Interviewer: The target is the bacterial flagellar basal-body rod protein FlgC: MGFLDGMDISASGLTAQRLRMDVISDNIANIDTTRTESGDPYKRKYVVLQERPNNFSDILGSSLLSKTAGGVVVSEIGEDASQGELVYDPSNPDANQDGYVEMPNVDITQEMVDMISAYRSYEANVTSFNAYKEMAVKTLEIGK

The starting antibody Fv, numbered sequentially along each chain, is: VH: EVQLVESGGGLIQPGGSLRLSCAASGFTGKIYLMSWVRQAPGKGLEWVSVIISRRYRSYADSVKGRFTISRDNSKNTLYLQMSSLRAEDTAVYYCARMWLFYFDYWGQGTMVTVSS VL: DIQMTQSPFTLSASVGDRVTITCRASQSVEEIYNWYQQKPGKAPKLLIYAVTFLQSGVPSRFSGSESGTDFTLTISSLQPEDFATYYCQQFDGFTWTFGQGTKVEIK

In silico complex, binder last:
Amino acid sequence: MGFLDGMDISASGLTAQRLRMDVISDNIANIDTTRTESGDPYKRKYVVLQERPNNFSDILGSSLLSKTAGGVVVSEIGEDASQGELVYDPSNPDANQDGYVEMPNVDITQEMVDMISAYRSYEANVTSFNAYKEMAVKTLEIGK
Amino acid sequence: EVQLVESGGGLIQPGGSLRLSCAASGFTGKIYLMSWVRQAPGKGLEWVSVIISRRYRSYADSVKGRFTISRDNSKNTLYLQMSSLRAEDTAVYYCARMWLFYFDYWGQGTMVTVSS
Amino acid sequence: DIQMTQSPFTLSASVGDRVTITCRASQSVEEIYNWYQQKPGKAPKLLIYAVTFLQSGVPSRFSGSESGTDFTLTISSLQPEDFATYYCQQFDGFTWTFGQGTKVEIK
Repeated sequence: MGFLDGMDISASGLTAQRLRMDVISDNIANIDTTRTESGDPYKRKYVVLQERPNNFSDILGSSLLSKTAGGVVVSEIGEDASQGELVYDPSNPDANQDGYVEMPNVDITQEMVDMISAYRSYEANVTSFNAYKEMAVKTLEIGK
Repeated sequence: EVQLVESGGGLIQPGGSLRLSCAASGFTGKIYLMSWVRQAPGKGLEWVSVIISRRYRSYADSVKGRFTISRDNSKNTLYLQMSSLRAEDTAVYYCARMWLFYFDYWGQGTMVTVSS
Repeated sequence: DIQMTQSPFTLSASVGDRVTITCRASQSVEEIYNWYQQKPGKAPKLLIYAVTFLQSGVPSRFSGSESGTDFTLTISSLQPEDFATYYCQQFDGFTWTFGQGTKVEIK
């Protein structure tokens, strides 16, 4: 892996973790959303990451690689289709005939833990990117 | 532009009750938790309460059972109902907006003085 | 119980000085630290969120860092408008806790 590839991989990781944080924020914002525009309760969303598609021709001097590591990208925003908790709340306008409401399948404690994890991953990518940037500057200074 | 304006502070005797209000405007897009944070004269900041939703509220141990946080989304207003007030509740009370783990916007505060 | 200690309590400095304020966690747990500035008679203002990220509009002379259990706010070259009280704030997934504050005074 080339020196500049390390910077590119770190930058793509920063973008992925930022989107993950936004998705977690949306889950928490909808913790009590019992009816969306579709009429169904909000369902937890998550980010699906995959190895970044890479233009193999970007690796000079090699014709053998059909796919090279370029970092991580978001491939999709997934949705957890599982049923949320049924809560007895007959005064809720979304309650069924038996007085039960299906709540979003979002667990506030898990979302907050996941947010801390996403932030820590983001911070690590910033640190790695800055380290590669400093090494790039030092490498260029050698030719002085 | 996010703005938070507190009101309802004043002088009250120990054991009394008081309701603080916070009018919020300029909110866009994202989840935002709302909190009360207080500061006794000459002292540091103390988190008092947060409301995430109607069902998820939390309180500092020092105010549990005496204070109730609530929110009226139709008026975009946050409330703090305080009862059984004590001299140590004397403070400037700030309304603050949160993005989960930090307080990104603060009101100017409203002063509550509890003395006989 | 997780405890947090902010130091120093008071700091005397001159314009142009490098200033460092530290918050230390009592345990190594997954925690997030934020930093606030408060001038007399004013509400606090967010400076640094999530340990290292500058809030919009905050000058680049402010920075945050982490080393072990120490979380640090640094002002690289103190300006007249930076004389204020600074608070760290911890989030441990459940509670929000402020440090005791550091008053930065003119020398």

Designer: All structures here are modeled, and the binding outcomes are predicted from them rather than measured.

Interviewer: The first step combines heavy-chain F101→W with light-chain I32→M/V51→I. What happens?

Designer: F101 rests on target M115, I32 lies against target I116, and V51 grazes target E123. Predicted binding is much weaker. No reliable pose emerges, so the cause is unclear and the starting antibody remains the working design.

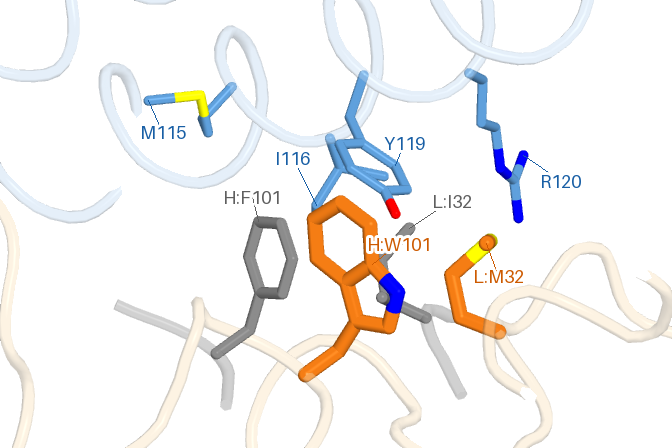
Heavy-chain F101→W and light-chain I32→M by target M115, I116, Y119 and R120, with old side chains gray, new ones orange and target residues blue. The close-ups each come from a single predicted structure, whose polar contacts are dashed; some don't hold up in repeat predictions, and the text doesn't count them.

Interviewer: What about heavy-chain I52→F with light-chain I32→K/F94→Y?

Designer: These residues meet target I108, I116 and T109, respectively. The set is expected to reduce affinity sharply, with no dependable pose. Lysine's charge may suit the nonpolar I116 poorly, though the larger side chains could also be responsible.

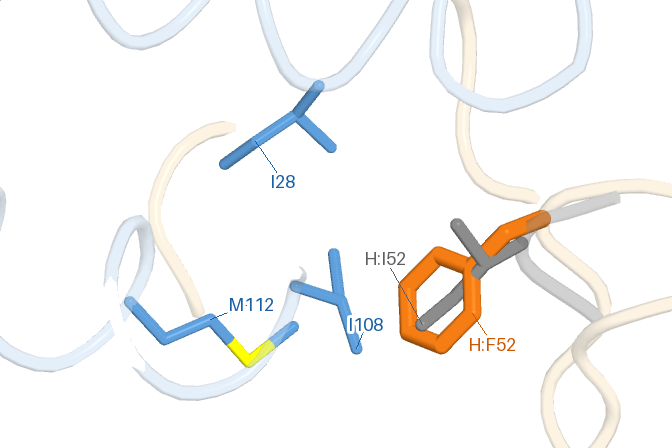
Heavy-chain I52→F, overlaid on the earlier pose, near target I28, I108 and M112.

Interviewer: And heavy-chain I52→M/R55→Y with light-chain F53→S?

Designer: I52 contacts target I108, R55 forms a salt bridge with target D32 and leans on M103, and F53 touches target Y122. Predicted binding is about the same, so nothing is kept. Methionine adds target M112, while serine hydrogen-bonds to target Y119. Tyrosine meets target V87, D89 and M103 and hydrogen-bonds to D89 and N92, perhaps offsetting the lost salt bridge.

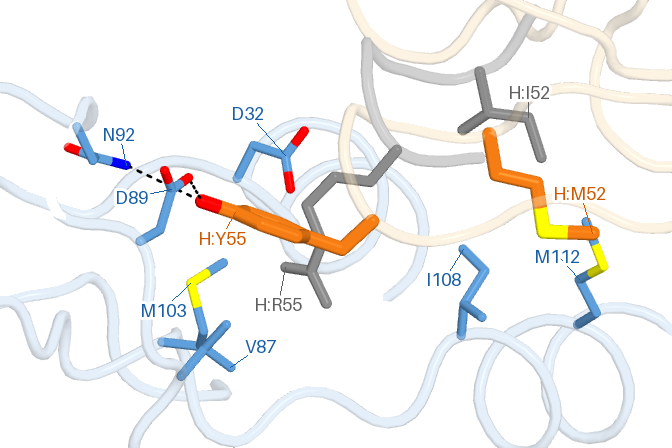
Heavy-chain R55→Y/I52→M among target D32, D89, N92, M103, I108 and M112.

Interviewer: How does heavy-chain R55→W fare with light-chain E31→Q/A50→Y?

Designer: R55 pairs with target D32, E31 has a backbone hydrogen bond with target R120, and A50 sits against target Y119. The combination is predicted to impair binding severely and is dropped. The added rings may crowd the interface, but without a credible pose that is a guess.

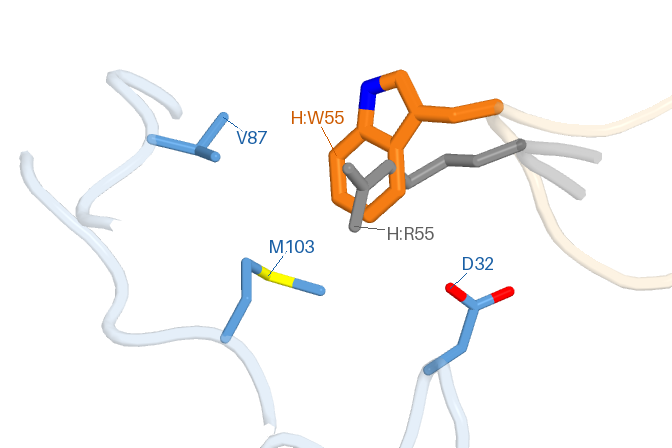
Heavy-chain R55→W near target D32, V87 and M103.

Interviewer: What follows from heavy-chain Y56→L with light-chain F91→H/G93→S?

Designer: Y56 covers target I31 and I108. F91 presses against target M112 and I116, which G93 only brushes. Predicted binding is far weaker, and the complex cannot be modeled reliably. Polar histidine may be a poor match for that greasy patch.

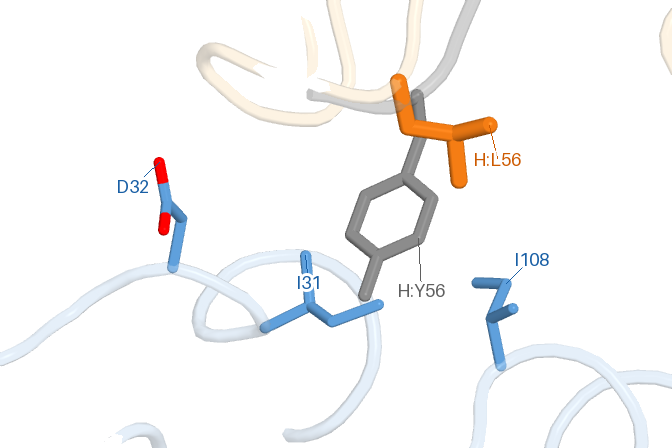
Heavy-chain Y56→L beside target I31, D32 and I108.

Interviewer: Next comes heavy-chain W99→N with light-chain V29→E/I32→M.

Designer: W99 lies on target M115 and I32 on target I116, while V29 has no stable contact. This step is expected to enhance affinity and becomes the working design. Methionine spans target I116 and R120, but neither N99 nor E29 holds the target, and heavy-chain R54 loses its salt bridge to target D89. Methionine's flexible reach may help, although the same mutation was in the first step, so its companions evidently matter.

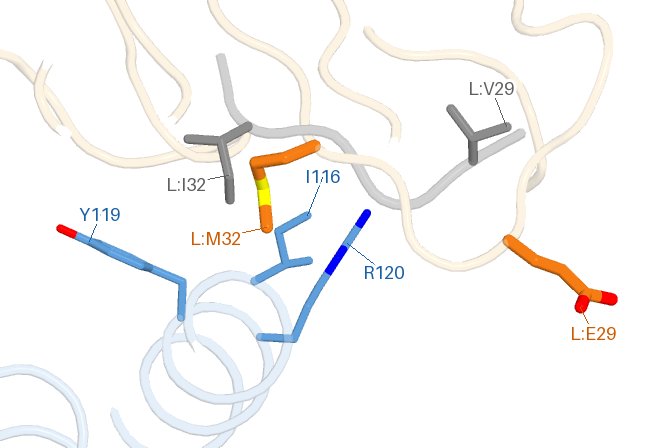
Light-chain I32→M/V29→E with target I116, Y119 and R120.

Interviewer: On that background, what do heavy-chain S53→P/F101→Y and light-chain F91→H do?

Designer: S53 skims target I31 and D32, F101 now meets target Y119, and F91 still covers target M112 and I116. They are predicted to impair binding greatly, leaving no trustworthy pose, and are discarded. The recurrence of histidine at 91 is suggestive, though proline could also distort its loop.

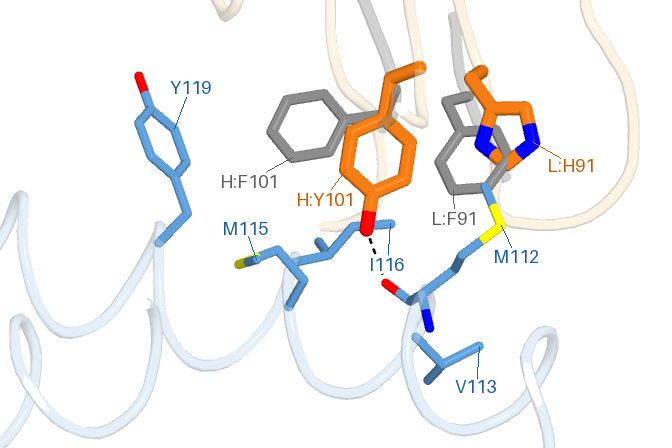
Heavy-chain F101→Y and light-chain F91→H near target M112, M115, I116 and Y119.

Interviewer: How about heavy-chain K30→R/I52→V with light-chain A50→V?

Designer: K30 forms a salt bridge with target D26, I52 touches target I108 and M112, and A50 abuts target Y119. Expected affinity is essentially unchanged, and the working design stays. Arginine pairs with target D22 instead, V52 makes only glancing contact, and V50 keeps Y119. Heavy-chain F101 gains target M112, M115 and I116 while light-chain F94 loses target T109, so the shifts may cancel.

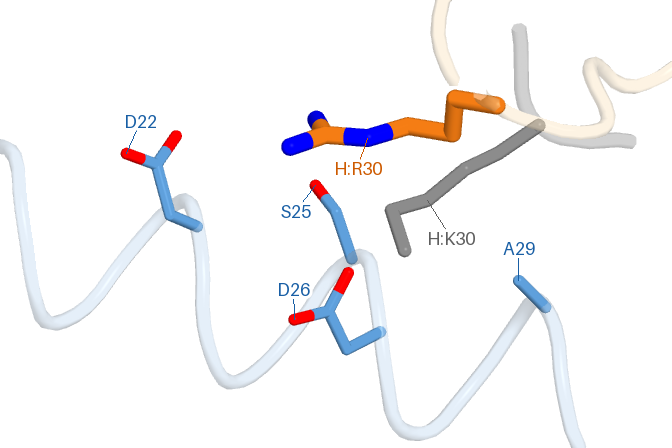
Heavy-chain K30→R with target D22, S25, D26 and A29.

Interviewer: And heavy-chain L33→F/F101→Y with light-chain F91→L?

Designer: L33 scarcely reaches target M112, F101 rests on target Y119, and F91 bridges target M112 and I116. Predicted binding is weaker, so these are set aside. F33 reaches target I28 and Y101 retains Y119, but L91 loses I116 and only grazes M112. Leucine may be too small to cover this patch.

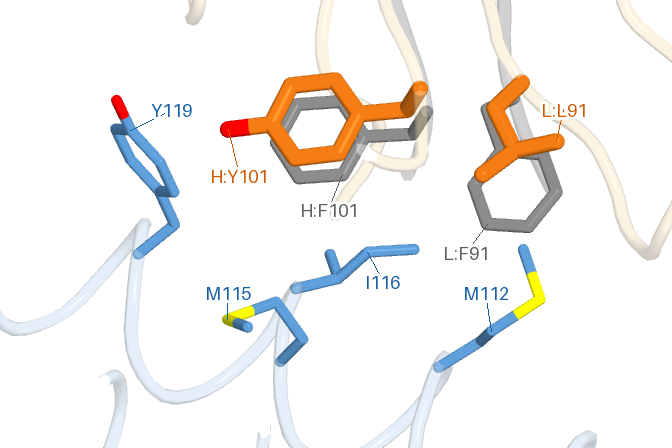
Heavy-chain F101→Y and light-chain F91→L beside target M112, M115, I116 and Y119.

Interviewer: What if heavy-chain L33→F comes with light-chain V51→I/D92→E?

Designer: L33 is marginally in touch with target M112, as V51 is with target R120 and E123, and D92 makes no lasting contact. The trio is predicted to improve binding and joins the working design. F33 nestles against target I28 and M112, while I51 and E92 touch little or nothing. Light-chain F94 also gains target I108 and M112. The new ring plausibly fills a hydrophobic gap, a benefit its partners may have masked in the previous step.

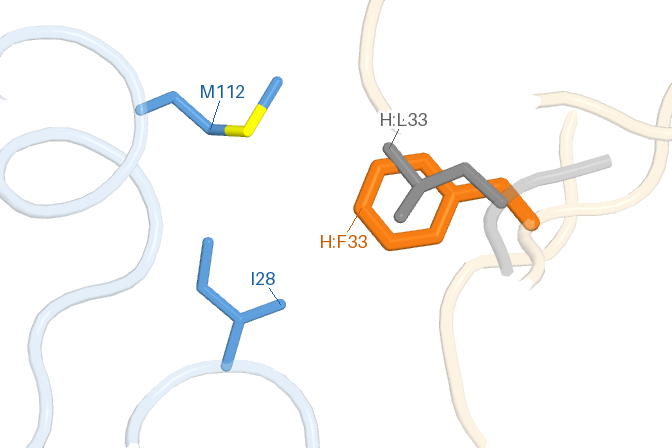
Heavy-chain L33→F with target I28 and M112.

Interviewer: Then there is heavy-chain I31→D with light-chain I51→L/F53→L.

Designer: I31 lies against target S25 and I28, I51 brushes target R120, and F53 contacts target Y119 and Y122. Predicted binding hardly moves, and none is adopted. Aspartate lets go of the target, L51 picks up target E123, and L53 keeps both tyrosines. Heavy-chain K30 also loses target D26, and the contacts don't explain why these losses cost so little.

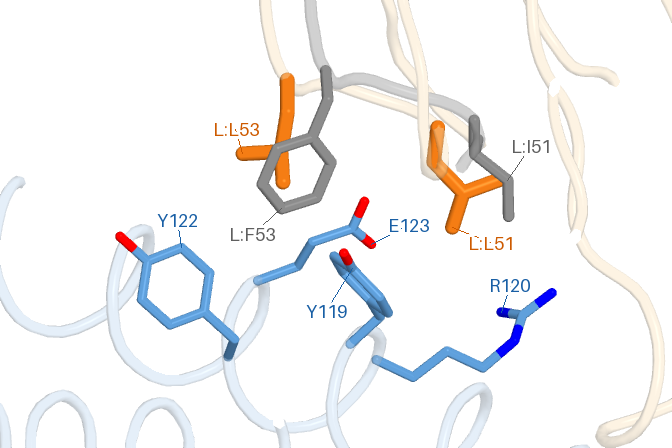
Light-chain F53→L/I51→L near target Y119, R120, Y122 and E123.

Interviewer: What is the outcome for heavy-chain F101→W with light-chain F91→L/F94→Y?

Designer: F101 touches target Y119, F91 target M112 and I116, and F94 target I108, T109 and M112. This is expected to reduce affinity substantially and is not kept. Tryptophan adds target M115 and I116, but L91 again loses I116. Y94 hydrogen-bonds to T109 yet gives up M112, as does heavy-chain L100. Thinner packing around that methionine may outweigh the gains.

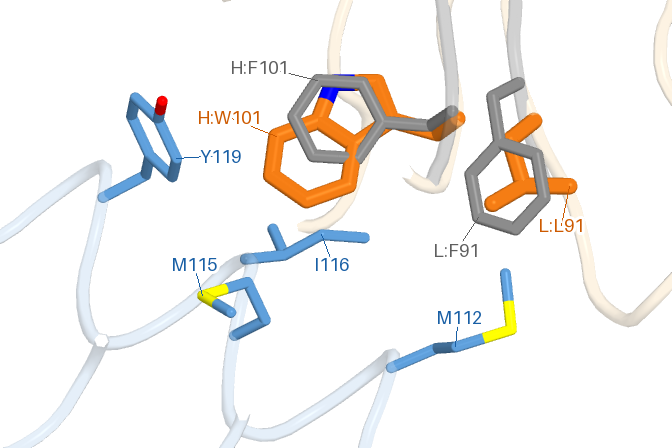
Heavy-chain F101→W and light-chain F91→L by target M112, M115, I116 and Y119.

Interviewer: And heavy-chain Y102→T with light-chain Y49→G/F53→L?

Designer: Both tyrosines just skim target Y119, while F53 lies on it and on target Y122. Predicted binding stays level, as does the working design. T102 and G49 make no stable contact, and L53 only brushes Y119, suggesting that these peripheral rings contribute little.

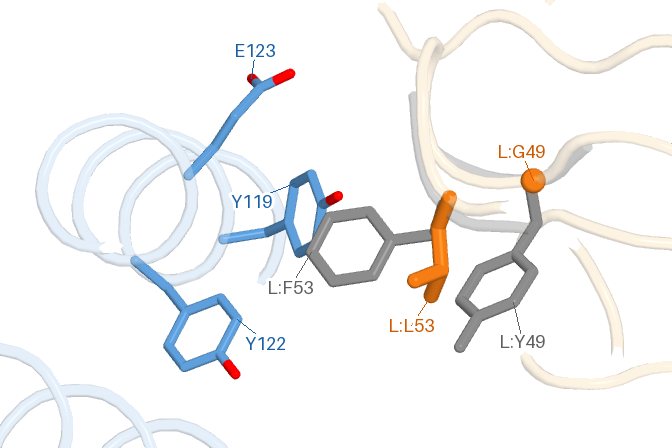
Light-chain F53→L/Y49→G near target Y119, Y122 and E123.

Interviewer: What does light-chain E30→N/F53→R/F94→L bring?

Designer: E30 touches target V113, F53 target Y119 and Y122, and F94 target I108, T109 and M112. Predicted binding is stronger, and the mutations are carried forward. R53 forms a salt bridge with target E123, N30 keeps V113, and L94 retains only I108. Heavy-chain F101 trades target Y119 for M115. The new charge pair is a plausible reason, since steps with serine or leucine at 53 bring no gain, but it is never tested alone.

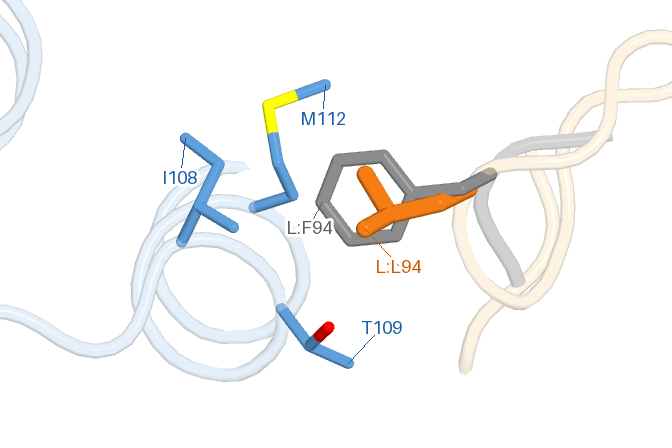
Light-chain F94→L beside target I108, T109 and M112.

Interviewer: How do heavy-chain Y56→Q/F101→W and light-chain E31→S compare?

Designer: Y56 contacts target I31 and I108, F101 covers target M112, M115 and I116, and E31 grazes target I116 and R120. Expected affinity is similar, so they are left out. Q56 keeps only I31, tryptophan exchanges M112 for Y119, and S31 remains marginal. Heavy-chain R55 loses its salt bridge to target D32. Tryptophan at 101 thus seems tolerable here, and cannot simply be blamed for the earlier setbacks.

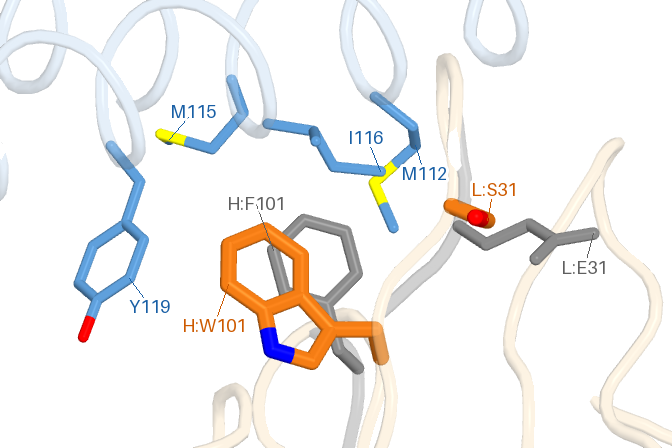
Heavy-chain F101→W and light-chain E31→S with target M112, M115, I116 and Y119.

Interviewer: Which design is best overall?

Designer: The one carrying heavy-chain L33→F/W99→N and light-chain V29→E/E30→N/I32→M/V51→I/F53→R/D92→E/F94→L. Its predicted binding is much stronger than at the start, though confidence in the modeled interface is moderate.

Its sequence is: VH: EVQLVESGGGLIQPGGSLRLSCAASGFTGKIYFMSWVRQAPGKGLEWVSVIISRRYRSYADSVKGRFTISRDNSKNTLYLQMSSLRAEDTAVYYCARMNLFYFDYWGQGTMVTVSS VL: DIQMTQSPFTLSASVGDRVTITCRASQSENEMYNWYQQKPGKAPKLLIYAITRLQSGVPSRFSGSESGTDFTLTISSLQPEDFATYYCQQFEGLTWTFGQGTKVEIK

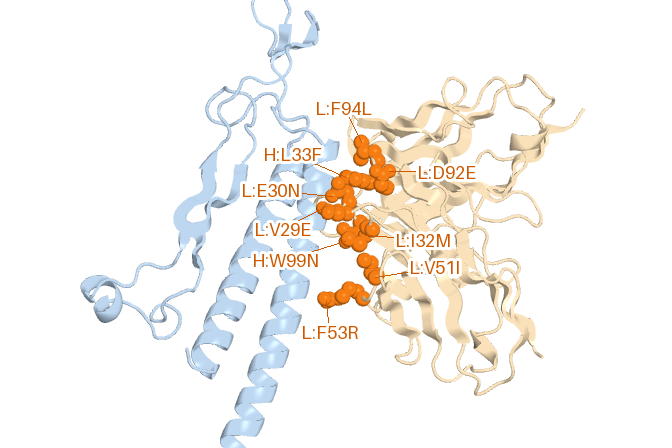
The whole final complex, with the target pale blue, the binder pale orange and side chains that differ from the start as orange spheres.

Interviewer: What does this target want from a binder?

Designer: The predictions favor nonpolar coverage of the helical surface formed by target I28, I108, M112, M115 and I116. Heavy-chain F33, L100 and F101 and light-chain F91 supply the center. Around them, heavy-chain I31 meets target I28, heavy-chain I52 and Y56 and light-chain L94 meet target I108, and flexible light-chain M32 reaches target I116 and Y119.

At the edges, the models favor complementary charges: heavy-chain R55 with target D32, light-chain R53 with target E123, and light-chain E66 with target R120. Heavy-chain 55 can also take tyrosine.

Above all, they favor keeping phenylalanine at light-chain 91, since every step replacing it is predicted to impair binding. They also argue against lysine at light-chain 32, tyrosine at light-chain 94 or heavy-chain 101, and large rings at heavy-chain 52 or light-chain 50. Each of those comes with other mutations, so the individual blame remains uncertain.